# Shaping a minibinder for an Xcc1710-like domain

Our target is an Xcc1710-like domain-containing protein from Gammaproteobacteria. The site is a helix with neighbouring strands and loops, mixing hydrophobic and charged side chains.

The target sequence: MQLNQDTGEGHYQIRGYDKGSIQVNQKKISHSLIVTPDKLIDPWPPRSLAELHPSHFRDLLALHPSIILLGTGEQLVFPHPALLDVFYRENIGIEVMNNGAACRTYAVLMSEGRQVAAALLIAG

Our starting minibinder, 83 residues long: DREEDREFARRVLARFAVLAKKYGRESRAEKEYSLEAMLEAYKKIKEEVLAGLSEEDKRRYERLRHLFLGLADLLYRYILKNA

Predicted starting complex, target first:
């Protein structure tokens, strides 16, 4: 393992957001992403809730988060319940919100040391 | 029981809202929102809310933490509405 070094102190902070982008540390990202304090998945393929398929959650689940924030874009859109079944089966908390709310909640949860993952849909 | 937990959560949210309104008014002079400013206000408000709870109720707060995921958005709304 390299380095072993990639473990940790490089916490991925969400530092800002606007309609079409989210700033993670010094990087402005204009496509969908998954971010946790320890990992950034960029790009994340689906651009909208309509494109989202359960298989898109594989990488998210592999991160073993204690809570997931699903940002549905500029506006909150509730997914079809079946899309979330995998999280219910795994007893993983998931909250659906618009991207601004997800960024703000991520910042708070990260500051409290929680293992939060934000999966953020950006139409790109 | 679950109704008692819901009533406790309502009291916590109400206290948070009172403080968020107070701190929203105080930040009006700055006129600029930032995620950093929101986070600092959140920490101060949470500290004040928790300081008003018994040790038993602090444990209850932690057990029920999933009910408070919306607090950042609540504070954000008060900062914007009072700017």
């Amino acid at each position: 393992m390299q380095l072993n070094q990639d473990t940790g102190e490089g916490h991925y902070q969400i530092r800002g957001y606007d309609k079409g982008s989210i700033q993670v540390n010094q990087k402005k990202i204009s496509h969908s992403l998954i971010v946790t304090p320890d990992k950034l998945i960029d790009p994340w393929p689906p651009r909208s809730l309509a494109e989202l398929h359960p298989s898109h959650f594989r990488d998210l689940l592999a991160l073993h988060p204690s809570i997931i924030l699903l940002g549905t874009g500029e506006q909150l859109v509730f997914p079809h319940p079946a899309l979330l079944d995998v999280f219910y089966r795994e007893n993983i908390g998931i909250e659906v919100m618009n991207n601004g709310a997800a960024c703000r909640t991520y910042a708070v949860l990260m500051s409290e040391g929680r293992q939060v993952a934000a999966a953020l849909l950006i139409a790109g | 029981d679950r109704e008692e937990d819901r009533e406790f959560a309502r009291r916590v949210l109400a206290r948070f809202a009172v403080l968020a309104k107070k701190y929203g008014r105080e930040s009006r002079a700055e006129k600029e929102y930032s995620l950093e400013a929101m986070l600092e206000a959140y920490k101060k408000i949470k500290e004040e809310v928790l300081a008003g709870l018994s040790e038993e109720d602090k444990r209850r707060y932690e057990r029920l933490r999933h009910l408070f995921l919306g607090l950042a958005d609540l504070l954000y709304r008060y900062i914007l509405k009072n700017a």

The target helix carries R104, V108 and E112, and the binder meets it with its third and fourth helices. Every structure and outcome here is computed, and none has been checked by experiment. We compare each variant with the template, meaning the best design so far.

## 1. L39→N and A72→G

We begin with two swaps. Binder L39, on helix 3, touches target V108 and S111, while A72, on helix 4, touches target R104 and V108. The pair is predicted to diminish binding sharply, leaving no reliable pose. Lost hydrophobic cover and a glycine-loosened helix are both plausible causes.

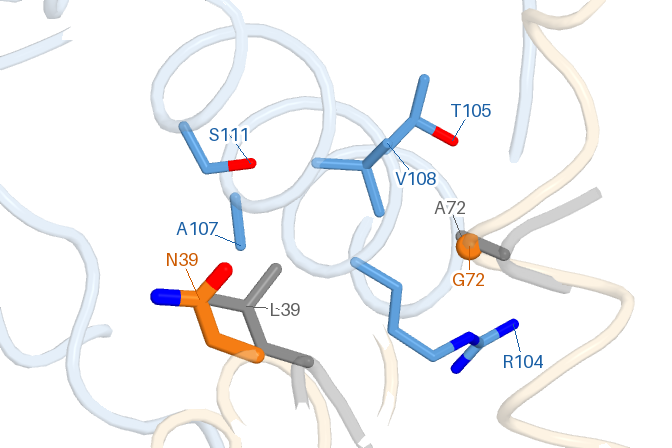
L39→N and A72→G near target R104, V108 and S111, with old side chains gray, new ones orange and target residues blue. Dashes in these pictures mark polar contacts in a single prediction; some don't hold up in repeat predictions, and the text doesn't count them.

## 2. L35→A and Y76→F

Binder L35 nestles among target I14, R15, R104 and A107, and binder Y76 leans on that same R104. Predicted binding diminishes greatly, and the binder cannot be placed with confidence. Alanine probably leaves a gap, though the missing tyrosine hydroxyl may matter too.

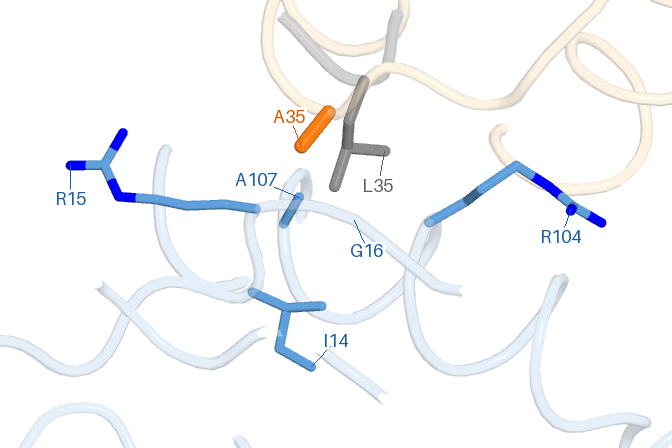
L35→A beside target I14, R15, R104 and A107.

## 3. L35→R and L39→Y

Now we enlarge the leucines facing target R15 and V108, respectively. This is predicted to diminish binding severely. No dependable complex emerges. Arginine may be repelled by target R15 and R104, and tyrosine may not fit.

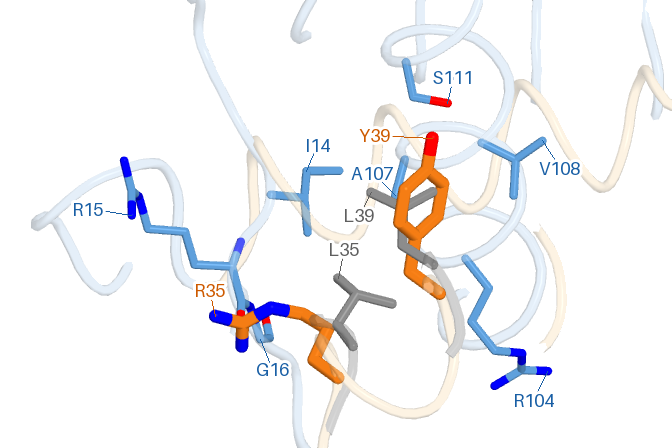
L35→R and L39→Y, laid onto the earlier pose, with target R15, R104, V108 and S111.

## 4. Y42→R

Binder Y42 rests on target V108 and hydrogen-bonds to E112. Arginine here is predicted to diminish binding. It keeps the V108 contact and forms a salt bridge with E112, but binder K46 loses its own bridge, and binder L69 leaves target I67 and E95. The new charge pair seems merely to displace an existing one.

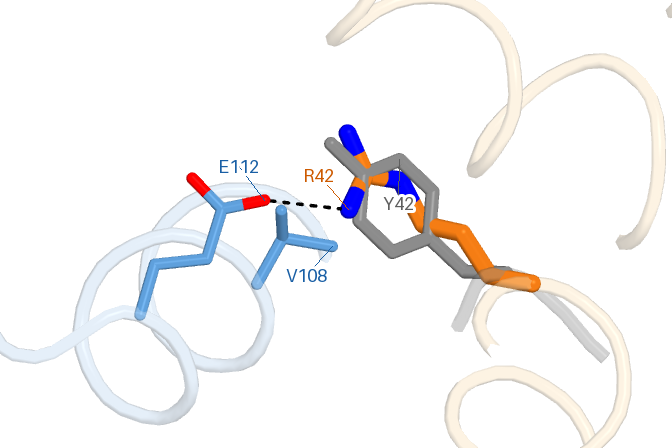
Y42→R beside target V108 and E112.

## 5. Y42→N and A72→T

Both of these binder residues touch target V108, from different helices. Swapping them is predicted to diminish binding markedly, and the pose becomes uncertain. Asparagine may be too short to replace the ring, while branched threonine suits a helix less well than alanine.

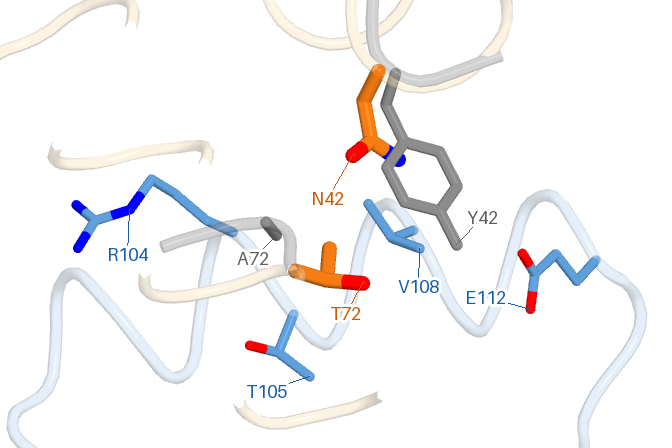
Y42→N and A72→T, laid onto the earlier pose, near target R104, T105, V108 and E112.

## 6. L39→D and L69→A

Binder L39 covers target V108, and binder L69 reaches target I67, E95 and L109. Expected binding diminishes steeply, with no trustworthy pose. Burying a carboxylate and shrinking a hydrophobic side chain could each be costly, and we cannot separate them.

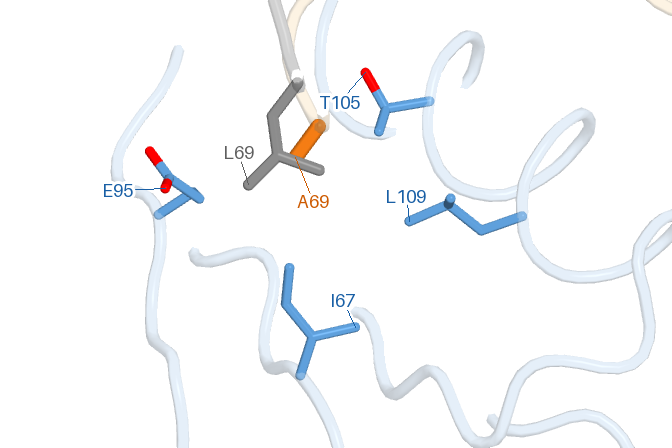
L69→A near target I67, E95 and L109.

## 7. Y42→M

We return to the tyrosine spanning target V108 and E112. Methionine is predicted to diminish binding. It still touches V108 but makes no hydrogen bond to E112, and binder M38 slips off V108. Hydrophobic contact alone apparently cannot replace tyrosine.

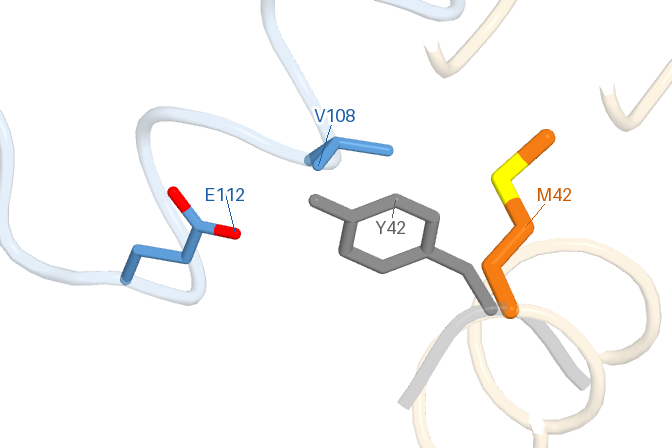
Y42→M beside target V108 and E112.

## 8. L69→F

What about a ring against target I67, E95 and L109, where leucine sits? Predicted binding diminishes. Phenylalanine touches the same residues, so the contacts do not explain the result.

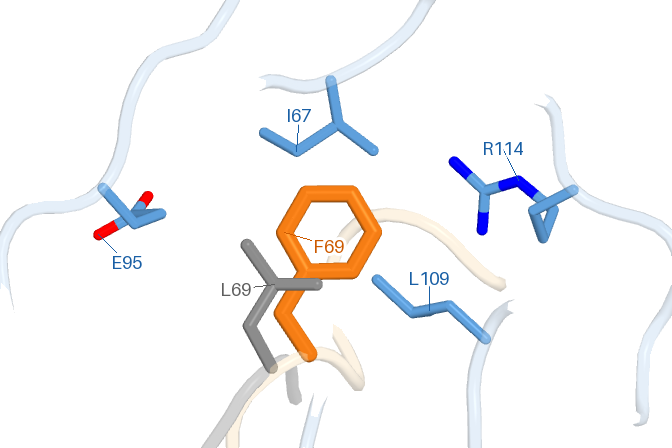
L69→F among target I67, E95, L109 and R114.

## 9. K46→E

Binder K46 pairs with target E112 but also lies near the positive R114. Reversing its charge is predicted to diminish binding. E46 finds no lasting partner, and the pose shifts: binder K43 takes over the salt bridge, while Y42 loses target V108 and E112. Repulsion from E112 is the likely trigger.

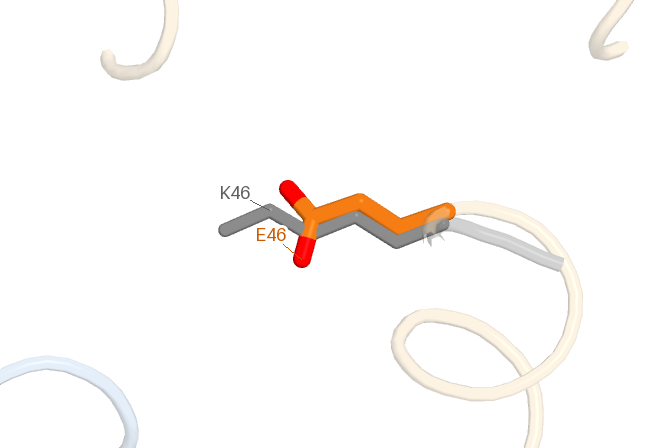
K46→E, with the old binder laid onto the new pose and no target residue near enough to draw.

## 10. A72→D

Binder A72 tucks against target R104 and V108. With aspartate, modelled binding diminishes. D72 still touches R104 and gains a hydrogen bond to target T105, but gives up V108. That bond probably does not repay the cost of stripping water from a charge.

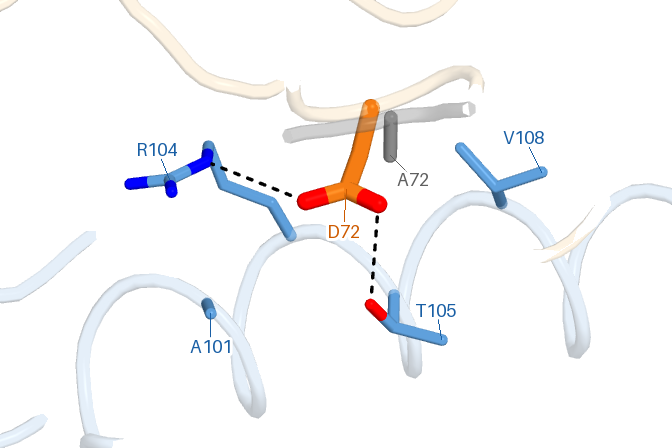
A72→D near target R104, T105 and V108.

## 11. Y42→N and L69→K

Here we swap the tyrosine on target V108 and E112, along with the leucine on target I67, E95 and L109. Together they are predicted to diminish binding heavily. No convincing pose remains. Lysine could in principle pair with E95, but both swaps probably sacrifice hydrophobic packing.

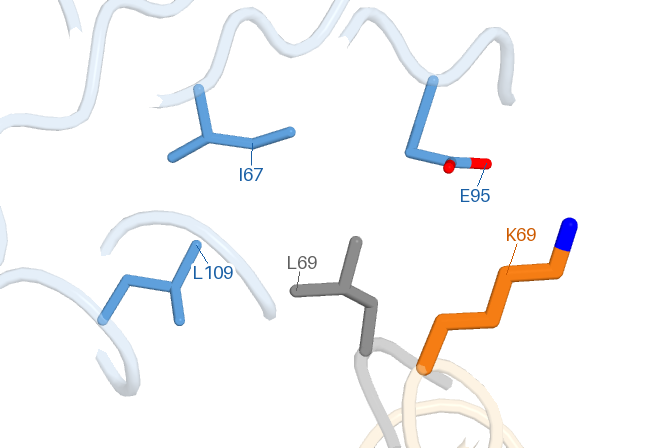
L69→K, laid onto the earlier pose, near target I67, E95 and L109.

## 12. L39→F

This variant changes only the leucine against target V108 and S111. It is predicted to diminish binding drastically, leaving the binder's placement unresolved. Phenylalanine is hydrophobic too, so we can infer that size and shape matter here.

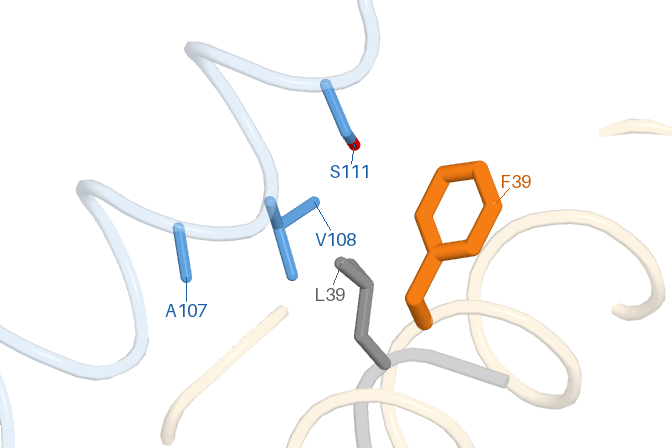
L39→F beside target A107, V108 and S111.

## 13. Y76→L

Binder Y76 lies against target R104. Leucine diminishes predicted binding and only grazes target R104 and V108. A flat ring probably supports arginine's long side chain better than a shorter, branched group does.

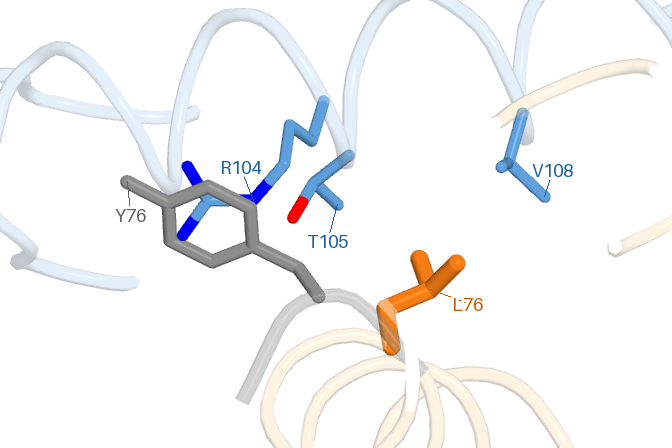
Y76→L, with the old binder laid onto the new pose, near target R104, T105 and V108.

## 14. M38→A and Y76→R

Binder M38 touches target R104 and V108, and Y76 shares R104. These swaps are predicted to diminish binding. A38 keeps only R104, and R76 has no stable partner. The shifted binder gains hydrogen bonds involving backbone atoms, but its L69 leaves target E95 and L109. Reduced packing and a positive charge near R104 may both contribute.

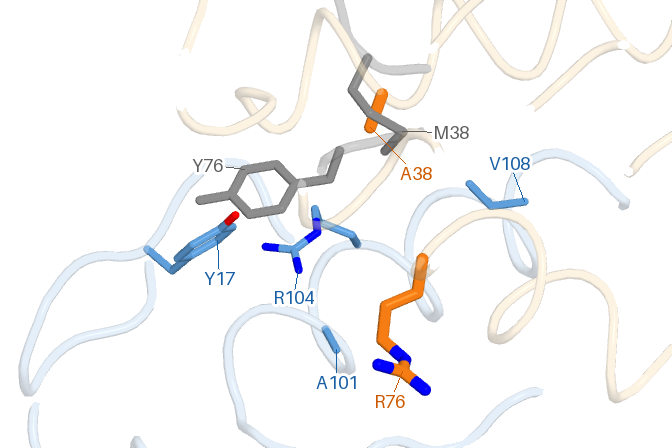
M38→A and Y76→R near target Y17, A101, R104 and V108.

## 15. M38→F

Take that methionine on target R104 and V108, and substitute a ring. This is predicted to boost binding, and the variant becomes our template. F38 contacts only R104, and binder L35 gains target G16. Meanwhile, binder L69 loses target E95, and A72 loses target R104. The ring may give arginine a broader, firmer surface to rest on.

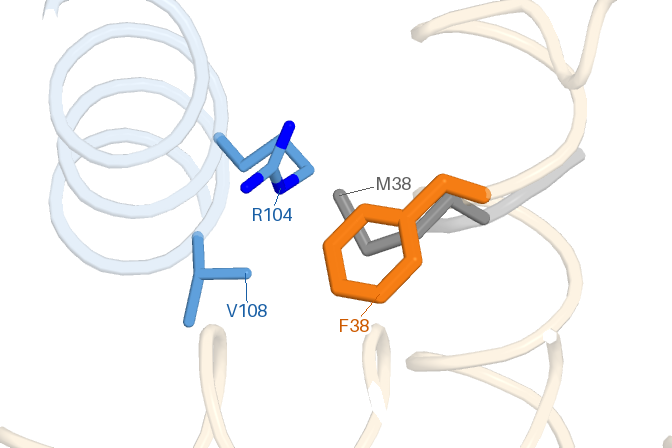
M38→F beside target R104 and V108.

## 16. D73→E

Binder D73 began with a salt bridge to target R104, but in the F38 template it only brushes A101 and R104. Glutamate boosts predicted binding, so we carry it forward with F38. E73 sits against A101 and forms the salt bridge to R104. Its extra methylene probably supplies the reach.

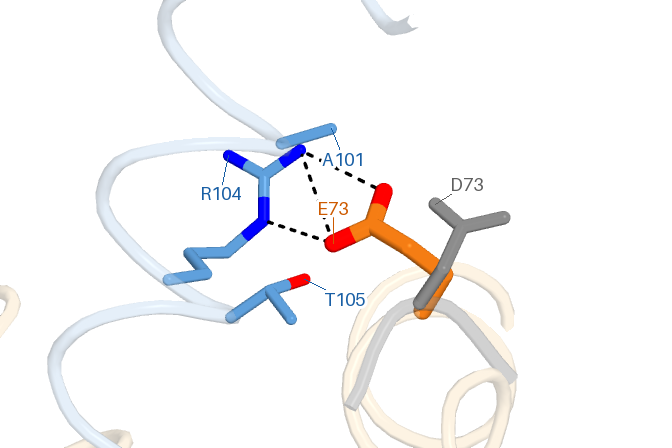
D73→E near target A101, R104 and T105.

## 17. Y33→N and H66→N

In this template, Y33 on a binder loop hydrogen-bonds to target Y17, while H66 on helix 4 has no persistent target contact. The pair is predicted to boost binding, and both swaps stay. N33 scarcely reaches Y17, and binder L35 loses target G16 and Y17, but N66 hydrogen-bonds to target R114. That bond may outweigh the losses, although neither swap is tested alone.

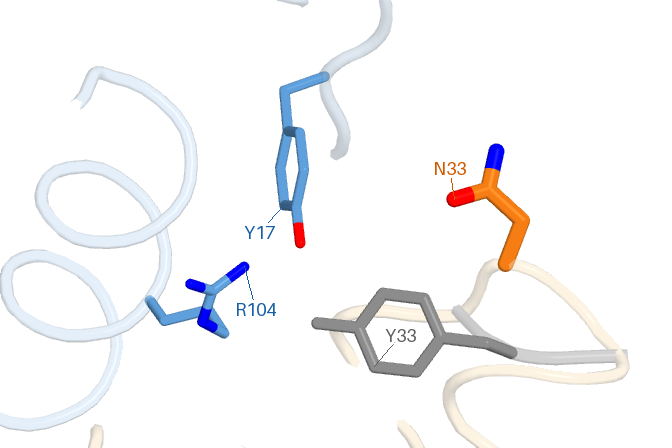
Y33→N near target Y17 and R104.

## What this target wants

The best design carries M38→F, D73→E, Y33→N and H66→N. Together they are predicted to boost binding greatly over the start, with a confidently modelled interface.

Its sequence: DREEDREFARRVLARFAVLAKKYGRESRAEKENSLEAFLEAYKKIKEEVLAGLSEEDKRRYERLRNLFLGLAELLYRYILKNA

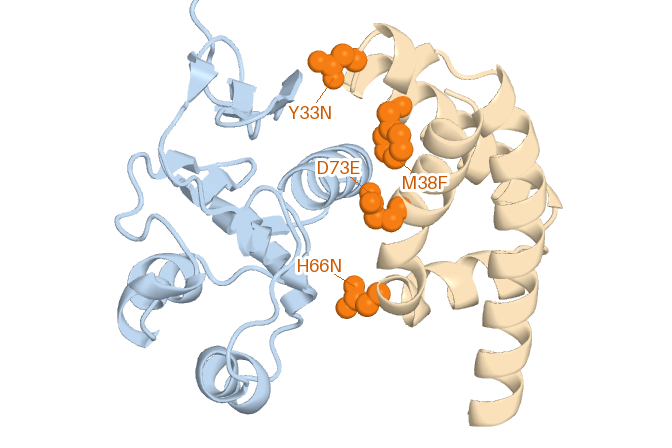
The whole final complex, with the target pale blue, the binder pale orange and the changed side chains as orange spheres.

So what do we take home? The predictions favor leucines at binder positions 35, 39 and 69, covering the hydrophobic surface around target A107, V108 and L109. They favor surrounding target R104 with aromatic rings at 38 and 76 and a glutamate at 73. Further along, they prefer tyrosine at 42 against target V108, lysine at 46 opposite target E112, and a small alanine at 72. Asparagines at 33 and 66 are supported only as a pair.

The predictions disfavor rings at binder position 69 and especially 39, negative charge at 46 or 72, and giving up the rings at 42 or 76. They also caution against gaining a polar contact at the expense of the central hydrophobic packing.